# A helical minibinder against an HNH endonuclease

The starting design was a 73-residue minibinder that laid its second and third helices against an HNH endonuclease from Alphaproteobacteria. All structures and binding effects described here were computed, not measured.

Target: MPIRAENRWLYPIDWQQLSGTIRFERAGRRCEQCRRPHLRRVAHLGDGRWWDAEASCWRSDQGKRVSMKAGFTLASVRMTYVVLACAHLDHDPGNSASNNLRALCQRCHMIHDAAEHRWQRWWNAFRLRALRDLYEDPRITRQRDAAS

Starting binder: SSLEEKYMKKIRKIMKKIEKTKDEDEKEELAHRAISVFVTFLNKLQANGASPEELRRKEAEFKELYQKVEEDQ

This is the structural model for those sequences.
Amino acid sequence: MPIRAENRWLYPIDWQQLSGTIRFERAGRRCEQCRRPHLRRVAHLGDGRWWDAEASCWRSDQGKRVSMKAGFTLASVRMTYVVLACAHLDHDPGNSASNNLRALCQRCHMIHDAAEHRWQRWWNAFRLRALRDLYEDPRITRQRDAAS
Amino acid sequence: SSLEEKYMKKIRKIMKKIEKTKDEDEKEELAHRAISVFVTFLNKLQANGASPEELRRKEAEFKELYQKVEEDQ
Repeated sequence: MPIRAENRWLYPIDWQQLSGTIRFERAGRRCEQCRRPHLRRVAHLGDGRWWDAEASCWRSDQGKRVSMKAGFTLASVRMTYVVLACAHLDHDPGNSASNNLRALCQRCHMIHDAAEHRWQRWWNAFRLRALRDLYEDPRITRQRDAAS
Repeated sequence: SSLEEKYMKKIRKIMKKIEKTKDEDEKEELAHRAISVFVTFLNKLQANGASPEELRRKEAEFKELYQKVEEDQ
């Protein structure tokens, strides 16, 4: 995922090396959530389950081996290309501590970001309601600009 | 190419076996083998410089082969 220009100053100078260390050394070129392999095409079912050809097993969206149910069909199989990116667990690009970084494939990264997007939508709605109730408090107005 | 001939021959063999077998456990094992062979083939094509369009075309060919086997069941 590309770094937004307004956030670039929050990333360490060695971000590419740090990201590479997380993705390739710690994670071993596999997503740290679902274990999908970096720079490989994989077969998947669209619900998070995917075929790990190296281990000869299906894996869940949590990377655990799963048994397939009767009724599996090749017609339901889709293909995707896997790329790992380094995600900030707390969504703060200024926090590059290694325990705050996770190597995620596109799917897991999108799910991670979707939770943050829901929070931000809720926060914006809450601010508008709270602003109507607390419009006499200038501290709330100033903090709104910092939170966007 | 000889890469395509090698892998597509393997895949067609597996599809014929799926069509003939009545054992659901064997069908599942053969399906997993076909997926693995095809994924390996796509990754080798990509490493050799195949375009996204060529890769999509091969995916469509794989699906057509399987749909034909399903229709014969």

At one end of the interface, binder H32, I35 and S36 met target W51, with H32 also hydrogen-bonding to target W58. In the middle, binder F38 and V39 rested on target M79. At the other end, binder L42, N43 and Q46 gathered around target R41. The third helix reached target L74 and A75 through Y66. Each candidate was compared with the reference, the best design up to that point.

## The tryptophans and R41

H32L/Q46L scored far below the starting design, and no reliable binding pose emerged. Leucine could replace neither the hydrogen bond from binder H32 to target W58 nor those from binder Q46 to target R41 and Y81. Either loss may have mattered.

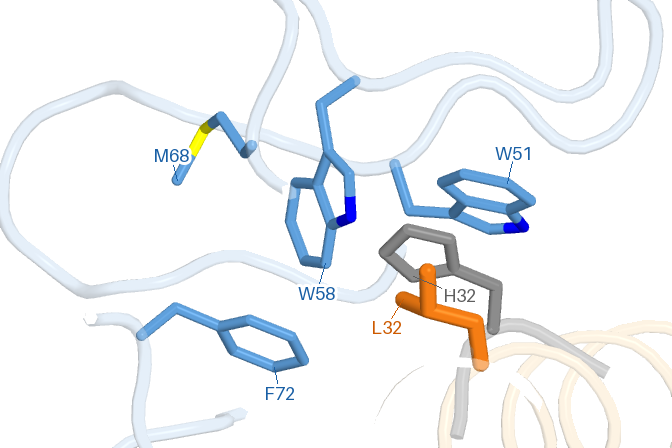
H32L near target W51, W58, M68 and F72, with the old side chain gray, the new one orange and target residues blue. In every panel, a dashed line is a polar contact in that particular model; the text goes by what most predictions agree on, which may be fewer bonds.

L42V/N43L also scored far below the reference and could not be placed with confidence. Binder L42 had touched target R41 and M79, while N43 lay against target R40 and hydrogen-bonded to the R41 backbone. Valine has less reach, and leucine lacks asparagine's polar amide.

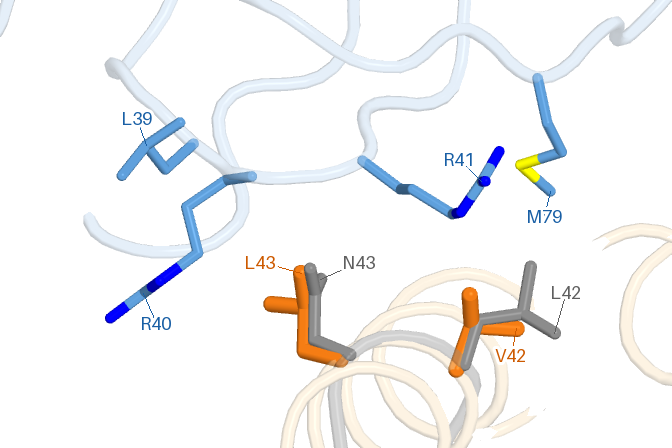
L42V/N43L overlaid on the earlier pose, beside target R40, R41 and M79.

With H32Y/E70R, the design scored far below the reference, its pose uncertain. Binder E70 had only grazed target T73, so I suspect the bulky tyrosine replacing histidine against target W51, W58 and F72, though the charge reversal could have contributed.

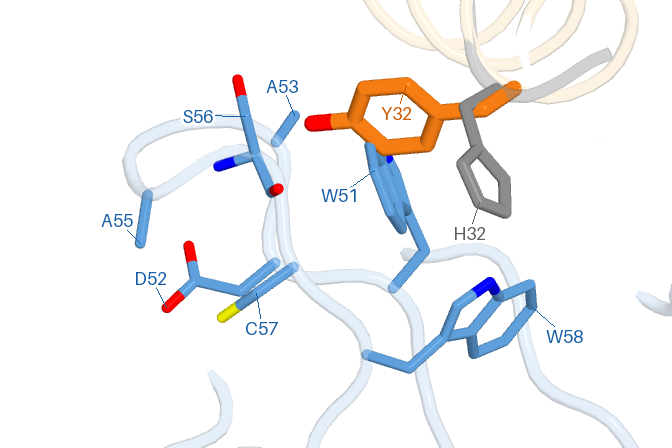
H32Y overlaid on the earlier pose, near target W51, A53 and W58.

L42E scored above the starting design and became the reference. Leucine had packed on target R41 and M79; glutamate still lay along R41 and added a salt bridge to it. Binder N43 also gained a hydrogen bond to target R40. This lone substitution suggested that pairing the arginine's charge was worth more than hydrophobic packing alone.

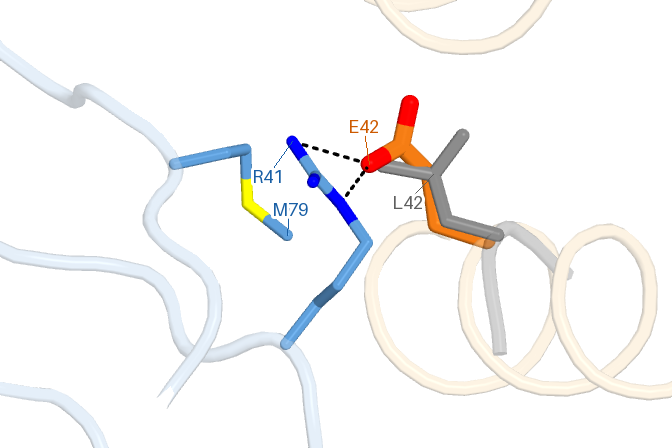
L42E beside target R41 and M79.

## The hydrophobic patch and its edges

I35V/K63L scored far below the new reference, leaving no dependable pose. Binder I35 had sat among target W51, W58, F72, L74 and V77, where losing even a methyl group could leave a gap. Leucine also could not reproduce the hydrogen bond from binder K63 to the target V77 backbone.

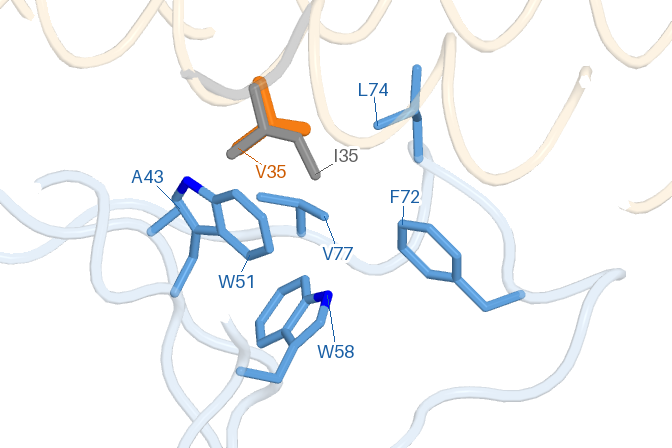
I35V overlaid on the earlier pose, among target W51, W58, F72, L74 and V77.

The A31G/Q46E candidate scored far below the reference too. Binder A31 had packed on target F72 and L74, whereas glycine, which also tends to weaken helices, only brushed L74. Binder E46 touched target R41 and Y81 but lacked glutamine's hydrogen bond to Y81. Binder I35 lost target W58, and a new salt bridge from binder D25 to target K69 apparently did not compensate.

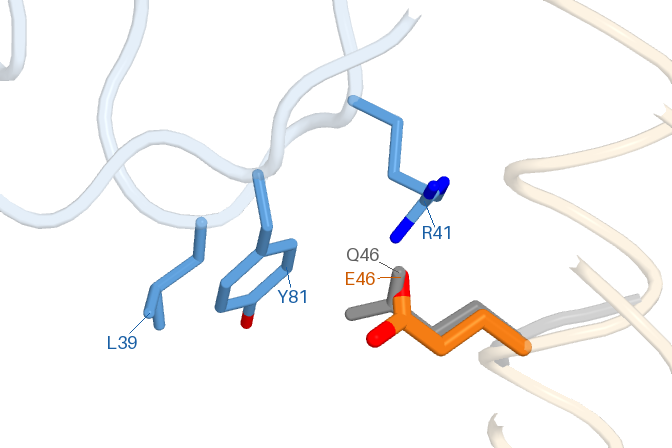
Q46E beside target L39, R41 and Y81.

E59D/Y66L scored above the reference, and both substitutions were carried forward. Binder D59 kept glutamate's salt bridge to target R41 and its contact with M79. Binder L66 gave up tyrosine's hydrogen bonds to target T73 and the L74 backbone, packing on L74 and V77, while binder E70 picked up the backbone bond. A compact side chain may have suited this hydrophobic spot, but the aspartate could share the credit.

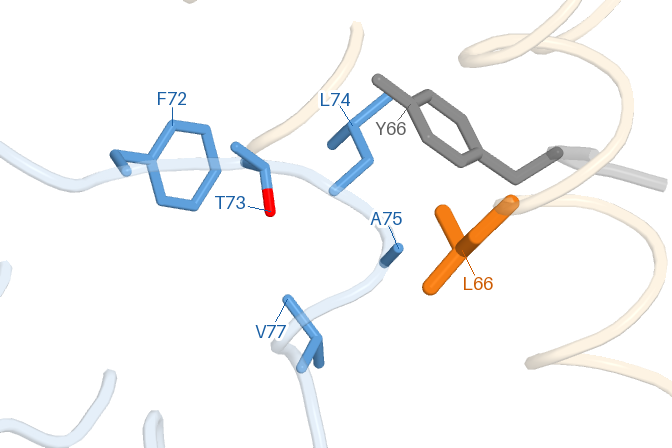
Y66L near target T73, L74, A75 and V77.

## Back along the second helix

E42I/F62I scored below the reference. Isoleucine at binder position 42 preserved packing on target R41 and M79 but removed the salt bridge, a loss consistent with the L42E result. Binder S36 also lost its hydrogen bond to target W51. Binder position 62 had no persistent target contact either way, though it could have affected the fold.

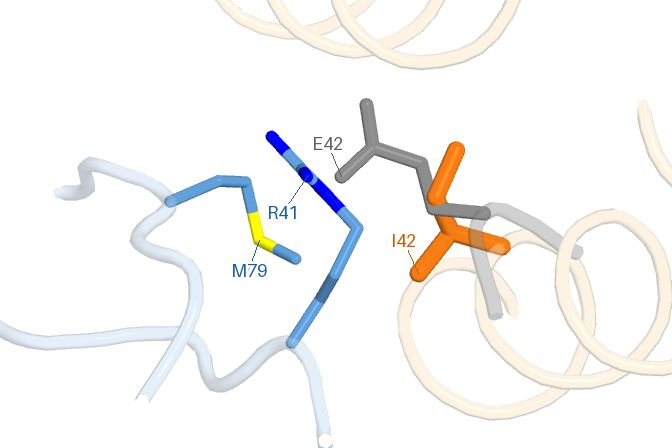
E42I beside target R41 and M79.

H32Y/S36I scored far below the reference, with no convincing pose. Binder H32 and S36 had hydrogen-bonded to target W58 and W51, respectively. Isoleucine cannot make serine's bond, and tyrosine may again have been too large.

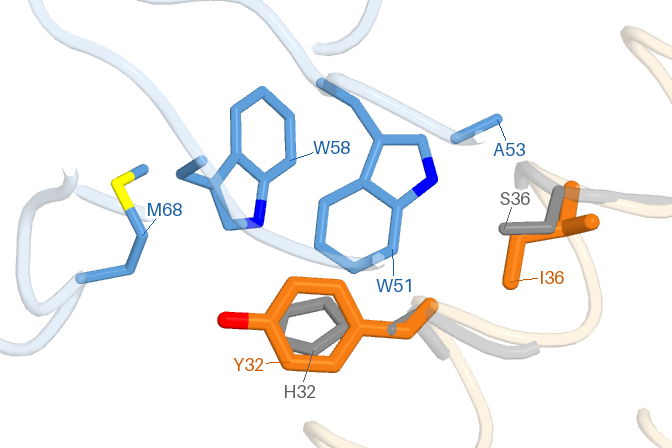
H32Y/S36I overlaid on the earlier pose, near target W51, A53 and W58.

E29R/H32N scored far above the reference and replaced it. Binder N32 retained histidine's hydrogen bond to target W58 and its packing on W51, but traded packing on W58 for M68. Binder D25 and E28 formed salt bridges with target K69. Perhaps the smaller polar residue let this end of the helix settle better. Binder position 29 had no lasting target contact before or after, but an indirect contribution remained possible.

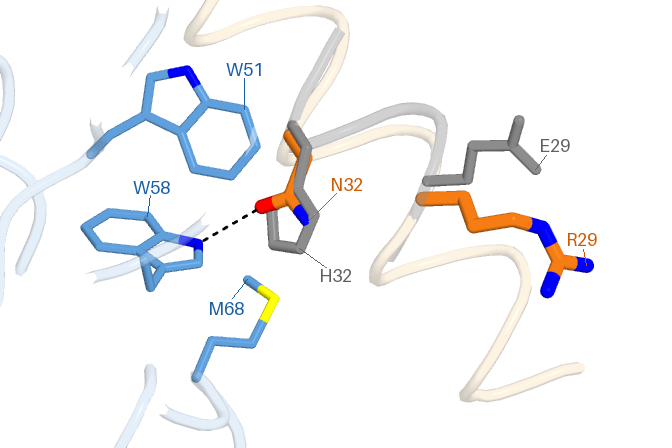
E29R/H32N with target W51, W58 and M68.

## The rim of W51 and the third helix

S36H/K63Q scored level with the reference, which was retained. Binder H36 kept serine's hydrogen bond to target W51 and added packing on W51 and A53. Binder Q63 lay against target R78 without lysine's like charge. These apparent gains may have been offset by the loss of the salt bridge from binder E28 to target K69.

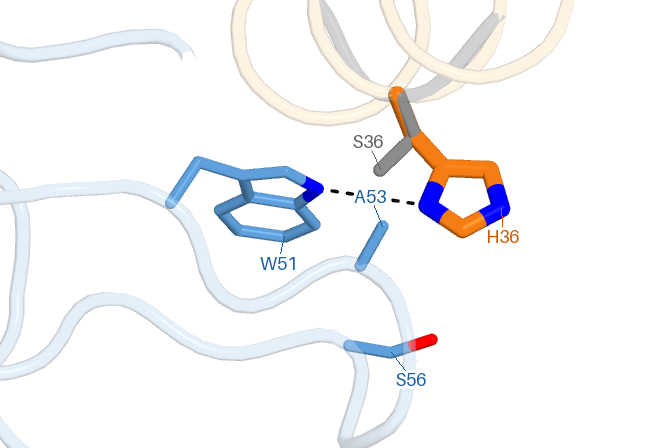
S36H near target W51, A53 and S56, with the old binder overlaid on the new pose.

S36H/E70A likewise scored about even. Histidine made the same contacts, and binder E28 again lost its salt bridge, though it gained a hydrogen bond to the target M68 backbone. Binder A70 only skimmed target L74 and A75, giving up glutamate's packing and its bond to the L74 backbone. That bond seemed dispensable in this combination.

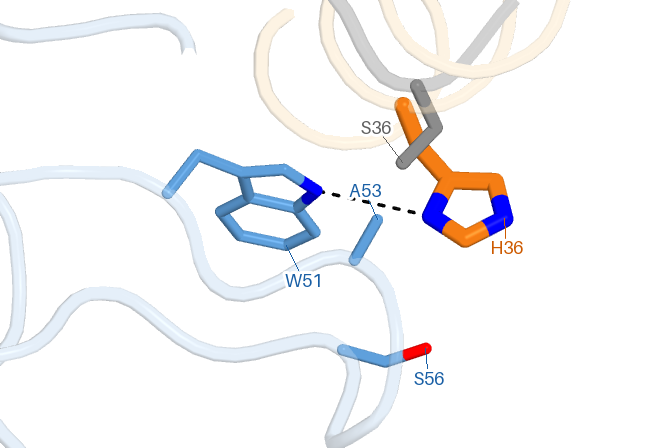
S36H beside target W51, A53 and S56.

N43L/E70L scored far below the reference, and its placement was unreliable. The leucines removed the side chains that had bonded to the backbones of target R41 and L74. Since alanine had been tolerated at binder position 70 and both N43L candidates had fared poorly, losing N43 seemed the likelier cause, although leucine at 70 might have clashed.

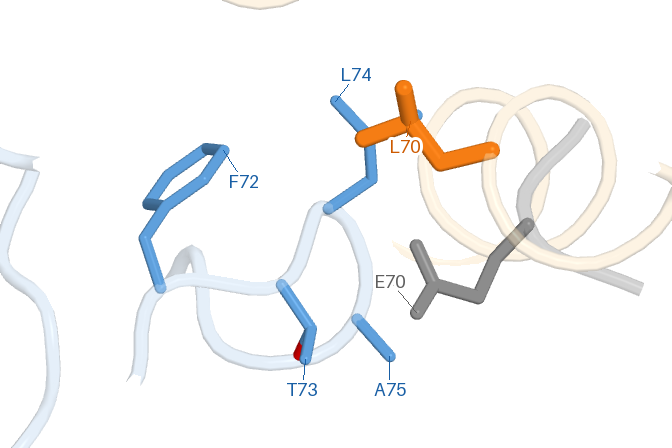
E70L overlaid on the earlier pose, near target T73, L74 and A75.

S36H/V69A scored much the same as the reference. Histidine again added packing on target W51 and A53, while shortening binder V69 left little of its contact with target L74. The salt bridge from binder E28 to target K69 vanished, as in the other S36H candidates.

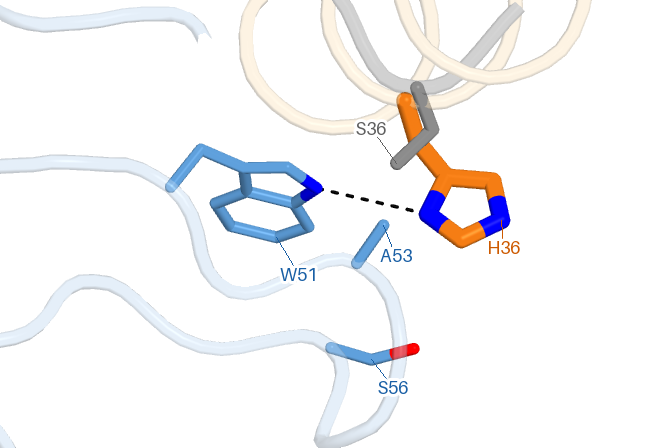
S36H next to target W51, A53 and S56.

K63Q/Q67R scored on a par with the reference. Glutamine removed binder K63's positive charge near target R78 but made only glancing contacts, and binder R67 lost the packing Q67 had made on target A75. The effects were presumably small or cancelled.

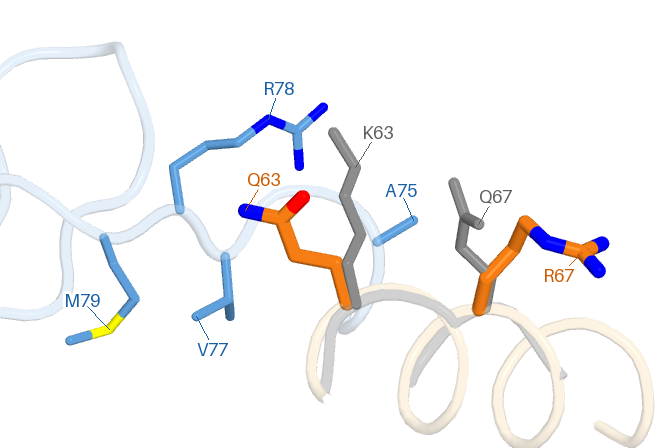
K63Q/Q67R near target A75, V77, R78 and M79.

V39I/L66W scored below the reference. Binder V39 had packed on target M79, whereas isoleucine met target R41 and V42 instead. Binder W66 kept leucine's contact with target L74 but lost V77, and binder E28 lost its salt bridge to target K69. Either larger side chain may have disturbed the fit.

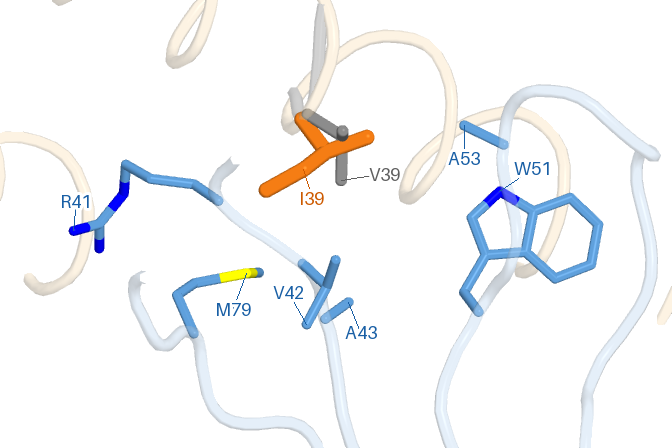
V39I among target R41, V42, W51 and M79.

## The resulting interface

The best design carried E29R/H32N/L42E/E59D/Y66L. It scored far above the start and had a confidently predicted interface.

Final binder: SSLEEKYMKKIRKIMKKIEKTKDEDEKERLANRAISVFVTFENKLQANGASPEELRRKDAEFKELLQKVEEDQ

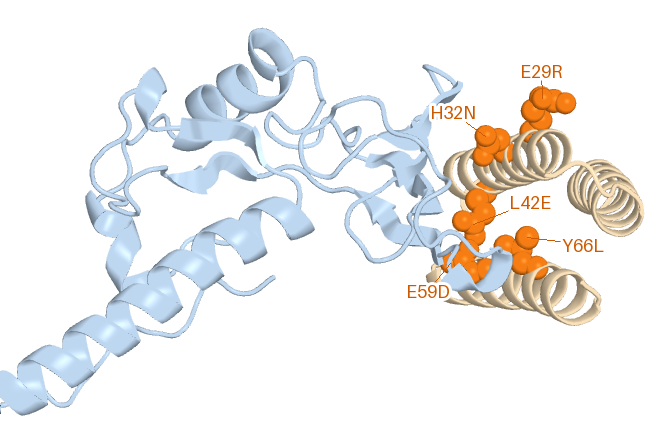
The final complex, with the target pale blue, the binder pale orange and side chains that differ from the start as orange spheres.

Against this target, the predictions favored a closely fitted hydrophobic centre with polar partners at both ends. In the centre, binder I35 met target W51, W58 and V77, binder F38 and V39 covered target M79, and binder L66 packed on target L74 and V77.

Around target R41, they favored acidic residues at binder positions 42 and 59, asparagine at 43 to bond with the backbone, and glutamine at 46 against target Y81. At the other end, they favored a small polar residue at binder position 32 for target W58 and a hydrogen-bonding serine or histidine at 36 for target W51, with binder D25 and E28 pairing with target K69.

The predictions argued against hydrophobic replacements at binder positions 32, 36, 42, 43 and 46, smaller residues at 31 and 35, and extra bulk at 39 and 66. These warnings came mostly from paired substitutions, so individual blame remained uncertain; only L42E was tested alone.